Student: The target is a DUF2188 domain-containing protein from Actinomycetota: MTAAPNRYVVDVRRDGGWVVAIVDPSGRDASLRACRDETEALTYASTVRQHIFWLSEEKLREYYRLPEPGREA

The starting nanobody, numbered sequentially, is: QVQLVESGGGLVQPGGSLRLSCAASGFTSPIEFMAWFRQAPGKEREGVSWLEVGNGATTYVDSVKDRFTISRHNANNTVYLQMNMLKPEDTAIYYCAALELIILRGSIRNKYYWGQGTQVTVSS

This is the structural model for those sequences.
């Protein structure tokens, strides 16, 4: 049995720079944040992962002003 | 195969103590965080405590601060939750959770795992 977990994912990307994506349960990028360097990206990502742990999906969307997840598949 | 196994739950009187254990196994990548959640009947789940494996930093929800302590043995992936001064409001199923970091070419992603839970009941 599993509790109703927050299904959002944080992805730290190196693509010409440092970008942190908050990915919704449908697999779409719900937020993209460009960071100045690796330290900023890893710190922000760690903070978001902690919030995903503490917050429901609804509260996470409210906190980060995320759109409703895609309905794809 | 990843497993999280909780133990240590039970029935206890108000003011009592319990120690929960969570044994984690089967991970092939680093565990960044280990944590405890709880869910009472008819309520949303609530995060209880969070431990960063690398630096040992801990975080607690305000309602359990100074009563609950999360800790970890250095030699294994077993995390504990010492619960003191228990109140009826602490009655819930307690779940262990772990965050595995998946390091891929060009990205770092998270994957969460949850155990089956252990019941804690605080009642006279």
């Amino acid at each position: 049995m599993t509790a109703a977990p927050n299904r959002y994912v944080v992805d730290v990307r190196r693509d010409g720079g440092w970008v942190v994506a908050i990915v919704d349960p449908s697999g779409r990028d719900a937020s993209l944040r460009a960071c100045r360097d690796e330290t900023e990206a890893l710190t922000y990502a760690s903070t978001v992962r902690q919030h995903i742990f503490w917050l429901s999906e609804e509260k996470l969307r409210e906190y980060y002003r995320l759109p409703e997840p895609g309905r794809e598949a | 195969q990843v497993q999280l196994v909780e133990s240590g739950g039970g029935l206890v009187q108000p003011g009592g103590s319990l120690r929960l254990s969570c044994a984690a196994s089967g991970f092939t990548s680093p565990i960044e965080f280990m944590a405890w959640f709880r869910q009472a009947p008819g309520k949303e789940r609530e995060g209880v405590s969070w431990l960063e494996v690398g630096n040992g930093a801990t975080t607690y929800v305000d309602s359990v601060k100074d009563r609950f302590t999360i800790s970890r043995h250095n030699a294994n992936n077993t995390v504990y939750l010492q619960m003191n001064m228990l109140k009826p409001e602490d009655t819930a199923i307690y779940y262990c959770a772990a965050l595995e970091l998946i390091i891929l070419r060009g990205s770092i992603r998270n994957k969460y795992y949850w155990g089956q839970g252990t019941q804690v009941t605080v009642s006279s």

Tutor: Nothing here is measured; all structures and effects on binding are model predictions.

Student: The first trial swaps the binder's glutamate 32 to leucine and serine 107 to threonine. Should that be avoided?

Tutor: Yes, predicted binding drops, and no reliable pose emerges. Leucine cannot keep Glu32's salt bridge with target Arg49, a likelier cause than changing Ser107, which only grazed the target. The starting design remains the template, our best so far.

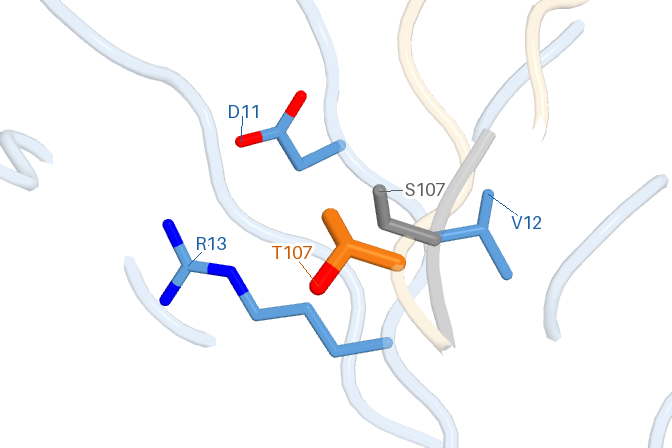
Serine 107 to threonine near target Asp11, Val12 and Arg13, with the old side chain gray, the new orange and the target blue. Only one of the repeated predictions is pictured each time, with dashes for its possible hydrogen bonds; the description keeps to bonds found in a majority of the models.

Student: Would leucine 99 to asparagine with isoleucine 108 to leucine be expected to raise or lower binding?

Tutor: Neither; predicted binding stays about the same, though the pose is uncertain. Leu99 lay against target Arg49, and Ile108 made a backbone hydrogen bond with target Val12, which leucine could in principle keep. Neither swap is adopted.

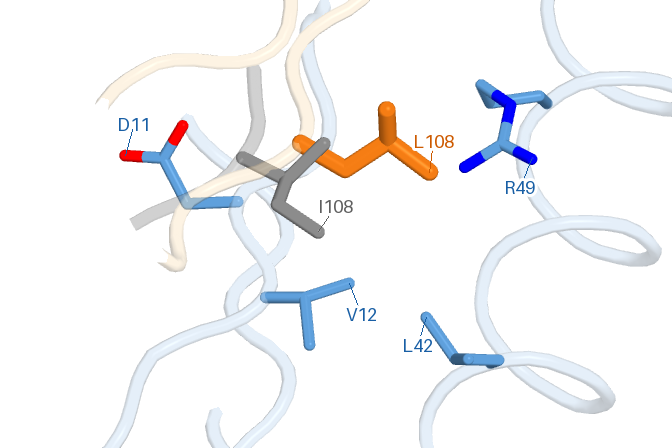
Isoleucine 108 to leucine, with target Asp11, Val12, Leu42 and Arg49.

Student: In what direction would phenylalanine 33 to tyrosine, arginine 105 to threonine and glycine 106 to tyrosine move predicted binding?

Tutor: Sharply upward, by prediction. In CDR1, Tyr33 rests on target Phe53, where phenylalanine had no steady contact. In CDR3, Tyr106 keeps glycine's backbone bond with target Arg14 and adds packing on target Asp15, while the backbones of Thr105 and Leu104 now also bond to Arg14. The loop seems better anchored, though no swap can claim sole credit. All three enter the template.

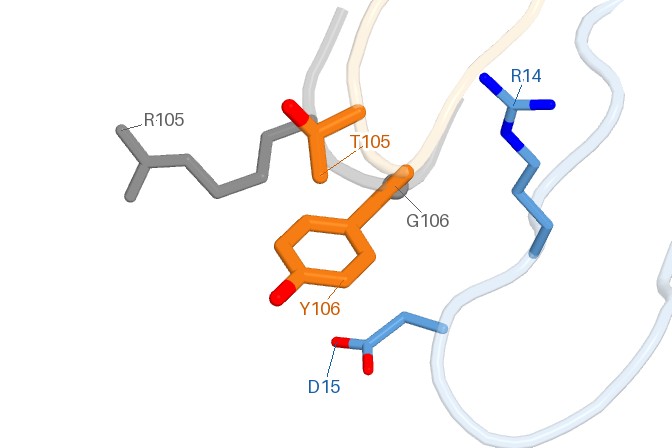
Glycine 106 to tyrosine and arginine 105 to threonine, with target Arg14 and Asp15.

Student: Does alanine 98 to isoleucine, with arginine 109 and asparagine 110 both to methionine, strengthen the modelled hold?

Tutor: No, predicted binding is much weaker, without a dependable pose. Arg109 formed a salt bridge with target Asp11, and Asn110 hydrogen-bonded to the backbone of target Tyr8 and Val10. Methionine's side chain replaces neither interaction. Ala98 only brushed target Phe53. The template stays.

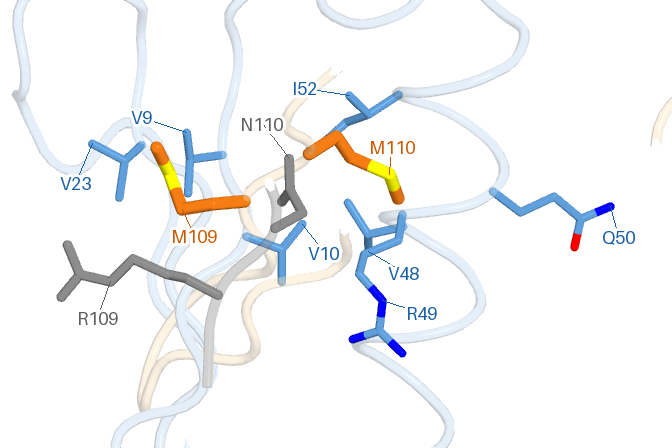
Asparagine 110 and arginine 109 to methionine, laid onto the earlier pose near target Val9, Val10 and Arg49.

Student: Is tyrosine 106 to glycine with arginine 109 to glutamate neutral?

Tutor: No, it is predicted to be very detrimental, and the pose is unresolved. Glycine removes the ring that lay on target Asp15, and glutamate would probably repel target Asp11. Both are discarded.

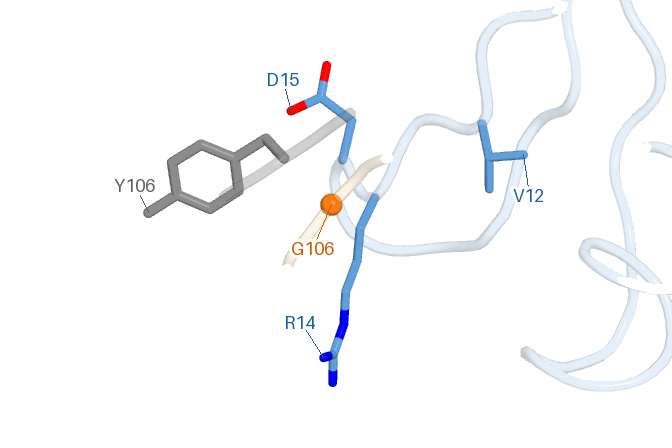
Tyrosine 106 to glycine, with target Val12, Arg14 and Asp15.

Student: Should tyrosine 106 to glycine with asparagine 110 to serine be avoided?

Tutor: Yes, modelled binding falls steeply, so the template stands. Ser110 still bonds to target Val10 and touches target Arg49. Gly106 keeps its backbone bond with target Arg14 but loses Asp15, and binder Leu104 and Thr105 let go of Arg14. That suggests the tyrosine steadies its neighbors.

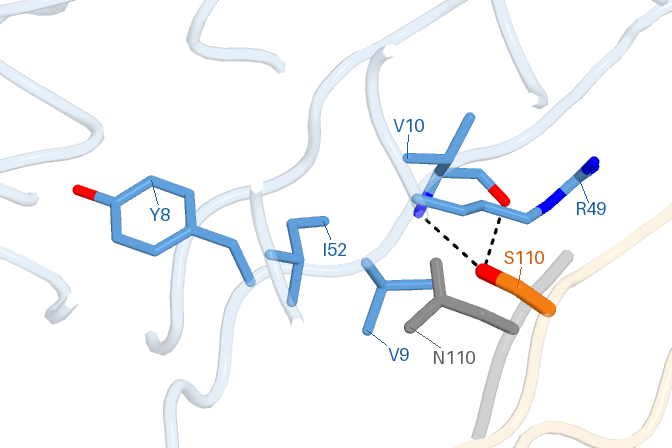
Asparagine 110 to serine, with target Tyr8, Val9, Val10 and Arg49.

Student: Would alanine 35 to glutamate with leucine 101 to phenylalanine be expected to raise or lower binding?

Tutor: Lower it, the model predicts, and the binder docks differently. Ala35 sat against target Phe53, whereas Glu35 bonds to target His51 and Tyr63. Position 101 moves from target Arg49 to Thr43 and Ser46. A larger, charged side chain may not fit against Phe53. Neither swap is kept.

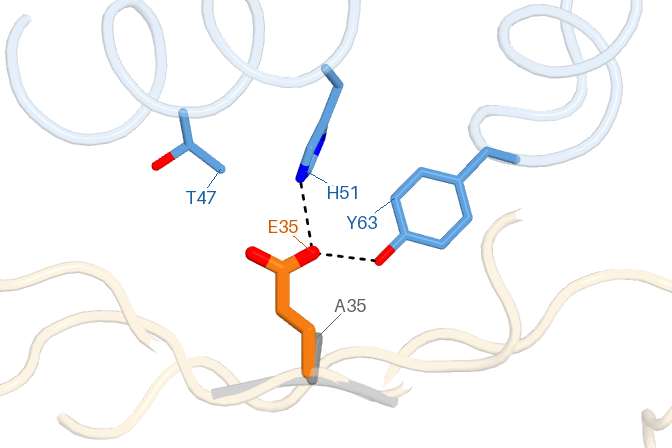
Alanine 35 to glutamate near target Thr47, His51 and Tyr63, with the old binder laid onto the new pose.

Student: Which way would tryptophan 50 to aspartate, leucine 99 to tryptophan and arginine 109 to glutamine move computed binding?

Tutor: Far downward in the prediction, with no trustworthy pose. Trp50 in CDR2 covered target Gln50, Phe53 and Trp54, a largely aromatic patch ill suited to aspartate. Tryptophan might crowd Leu99's place against target Arg49 and Phe53, and glutamine lacks the charge for target Asp11. The template is unchanged.

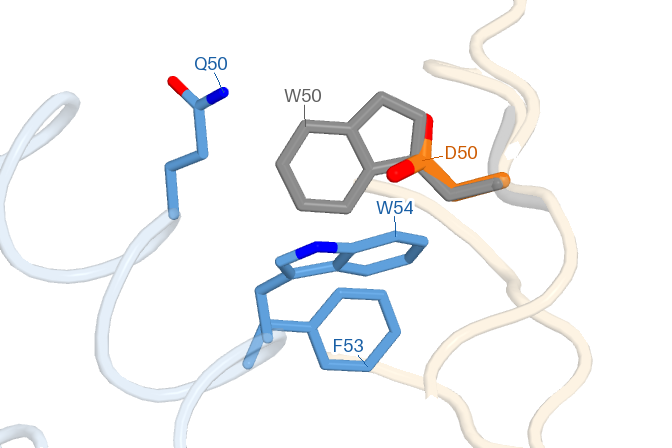
Tryptophan 50 to aspartate, laid onto the earlier pose beside target Gln50, Phe53 and Trp54.

Student: Do tyrosine 33 to phenylalanine, leucine 104 to arginine and serine 107 to alanine strengthen the predicted hold?

Tutor: No, binding is expected to weaken. Phe33 hardly reaches target Phe53, Arg104 loses the backbone bond to target Arg14, and Ala107 lacks the hydroxyl for bonding to target Asp11. Any of these could matter, and none is retained.

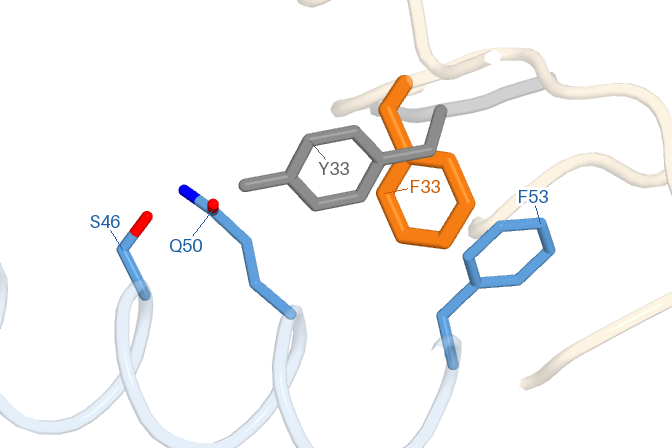
Tyrosine 33 to phenylalanine, with target Ser46, Gln50 and Phe53.

Student: Is asparagine 110 to histidine with tyrosine 112 to leucine neutral?

Tutor: No, it is predicted to be beneficial, and both join the template. His110 gives up asparagine's hydrogen bonds and lies against target Val9, Val10 and Arg49. Leu112 keeps only Phe53 from tyrosine's wider footprint on target Pro5, Asn6, Ile52 and Phe53. Binder Glu32 gains a bond to target Ser46, but the contacts do not readily explain the improvement.

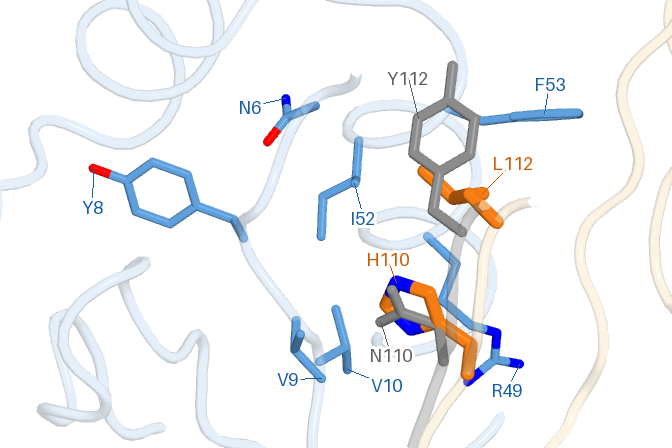
Asparagine 110 to histidine and tyrosine 112 to leucine, with target Val9, Val10, Arg49 and Phe53.

Student: Should glutamate 52 to phenylalanine with isoleucine 108 to tyrosine be avoided?

Tutor: Yes, predicted binding drops heavily and no convincing pose remains. Glu52 only skimmed target Ser46, while Ile108 nestled against target Val12 and Arg14, where tyrosine may be too bulky. We keep the template.

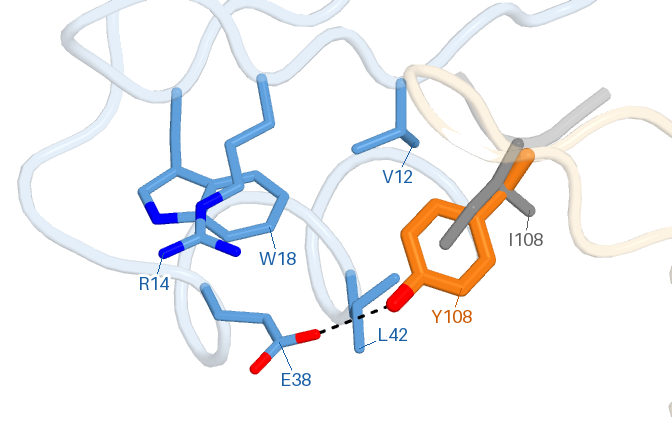
Isoleucine 108 to tyrosine, with target Val12, Arg14, Trp18 and Leu42.

Student: Would glutamate 52 to asparagine with histidine 110 to serine be expected to raise or lower binding?

Tutor: Raise it, by prediction, and both are carried forward. Asn52 makes no steady contact, and Ser110 retains only target Arg49. Elsewhere, binder Trp50 gains packing on target Phe53, Thr59 on Trp54 and Arg45 on Pro5, though other contacts go, so the gain may be indirect. Serine's success here also points toward Gly106 in their earlier joint loss.

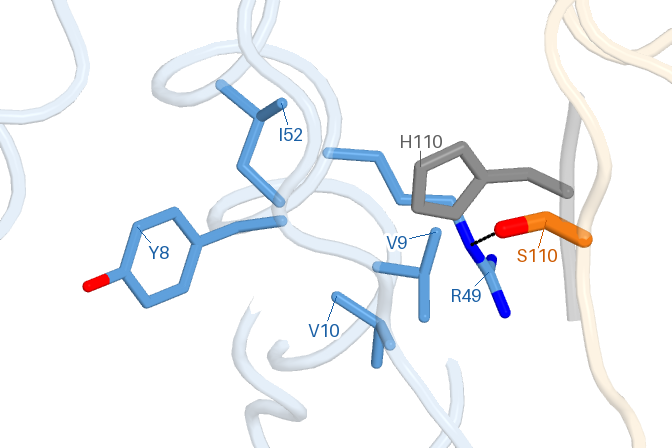
Histidine 110 to serine, with target Val9, Val10 and Arg49.

Student: In what direction would threonine 105 to leucine with arginine 109 to methionine move modelled binding?

Tutor: Downward, the model predicts, so neither is adopted. Leu105 preserves the backbone bond to target Arg14. Met109 still touches target Asp11 but forms no salt bridge, which suggests that the charge matters beyond the packing.

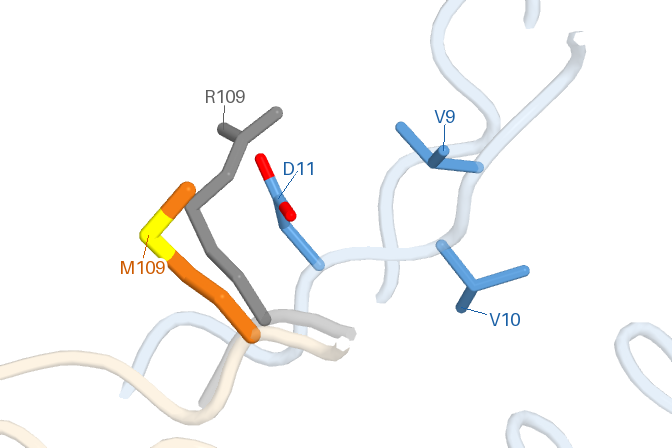
Arginine 109 to methionine, with target Val9, Val10 and Asp11.

Student: Do leucine 101 to glutamine, threonine 105 to isoleucine and leucine 112 to tyrosine strengthen the predicted hold?

Tutor: No, computed binding is far weaker, and the template stays. Position 101 only grazes target Arg49 either way. Tyr112 trades target Pro5, where leucine now sits, for Arg49, Ile52 and Phe53. Meanwhile, binder Ile105 and Leu104 lose target Arg14, and Tyr106 leaves target Asp15. That loosened loop may outweigh the new contacts.

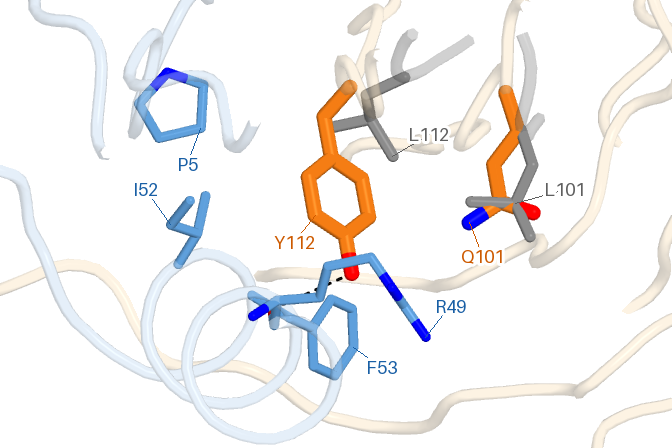
Leucine 112 to tyrosine and leucine 101 to glutamine, with target Pro5, Arg49, Ile52 and Phe53.

Student: Are tyrosine 106 to glycine, isoleucine 108 to alanine and serine 110 to glutamine neutral together?

Tutor: No, they are predicted to be highly detrimental, leaving the pose in doubt. The first two strip away side chains that lay on target Asp15 and Arg14, while glutamine adds length beside target Arg49. None is kept.

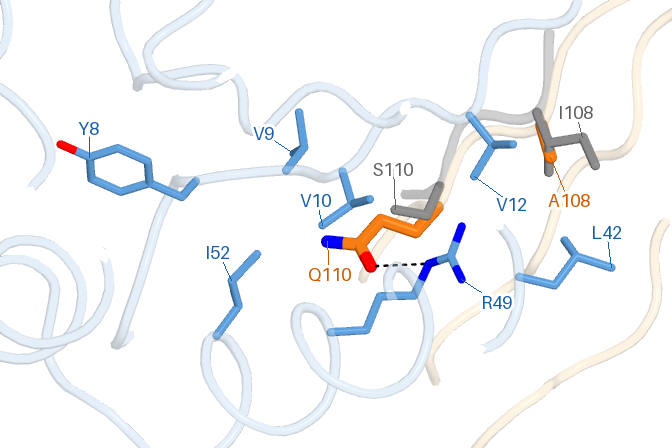
Serine 110 to glutamine and isoleucine 108 to alanine, with target Val10, Val12 and Arg49.

Student: Should tyrosine 106 to glycine with leucine 112 to tyrosine be avoided?

Tutor: Yes, expected binding falls a long way, so the template holds. Gly106 again loses target Asp15, and binder Leu104 and Thr105 release target Arg14. Tyr112 leaves target Pro5 and scarcely meets Phe53, while binder Tyr33 loses Phe53. Either swap could contribute.

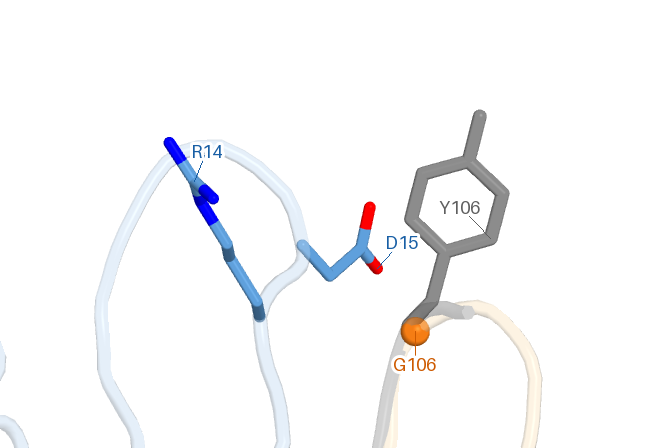
Tyrosine 106 to glycine, with target Arg14 and Asp15.

Student: Would tryptophan 50 to threonine, isoleucine 108 to leucine and serine 110 to methionine be expected to raise or lower binding?

Tutor: Lower it greatly, according to the prediction. Thr50 reaches target Trp54 but not Gln50 or Phe53. Leu108 touches target Val12 and Leu42 without the backbone bond, and binder Leu104 and Tyr106 lose their bonds with target Arg14. Met110 adds target Val9, apparently too little to compensate. None is adopted.

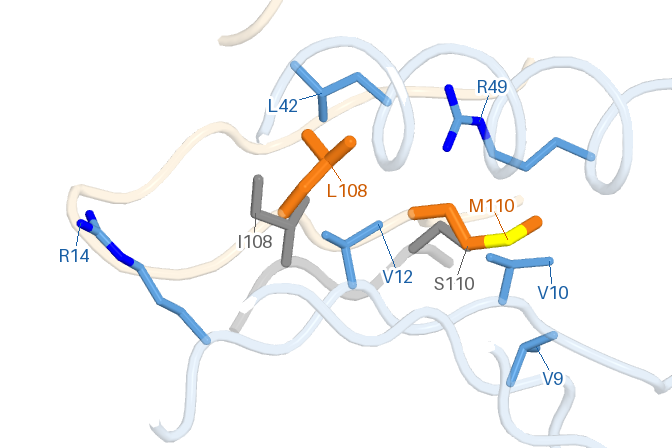
Isoleucine 108 to leucine and serine 110 to methionine, with target Val9, Val12, Leu42 and Arg49.

Student: Which design is best overall?

Tutor: The template carrying Tyr33, Asn52, Thr105, Tyr106, Ser110 and Leu112, with a confident pose and far better predicted binding than the start: QVQLVESGGGLVQPGGSLRLSCAASGFTSPIEYMAWFRQAPGKEREGVSWLNVGNGATTYVDSVKDRFTISRHNANNTVYLQMNMLKPEDTAIYYCAALELIILTYSIRSKLYWGQGTQVTVSS

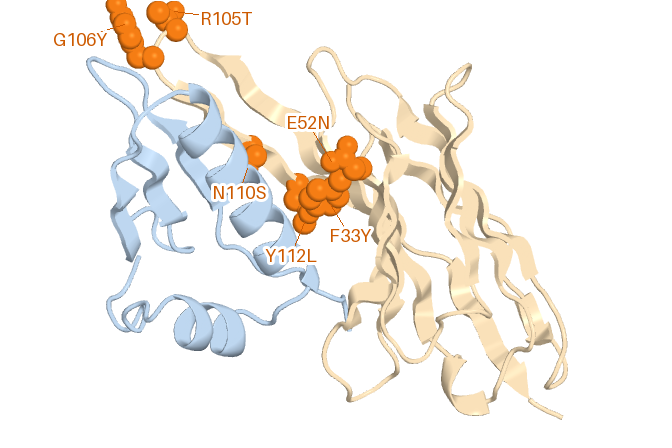
The final complex, with the target pale blue, the binder pale orange and side chains that differ from the start as orange spheres.

Student: What does this target want from a binder?

Tutor: The predictions favor a CDR3 whose backbone bonds to target Val12 and Arg14, supported by binder Thr105, an aromatic Tyr106 on target Asp15 and a branched Ile108. They favor opposite charges, with binder Arg109 facing target Asp11 and binder Glu32 facing target Arg49. The target's Phe53 patch suits aromatic Tyr33 and Trp50 beside a small Ala35. The best design also has a small serine at 110, leucine at 112 on target Pro5, and uncharged asparagine at 52.

They disfavor glycine at 106, losing the positive charge at 109, shrinking Trp50, and either a tiny or an aromatic side chain at 108. Since swaps always came in groups, each of these preferences is an inference.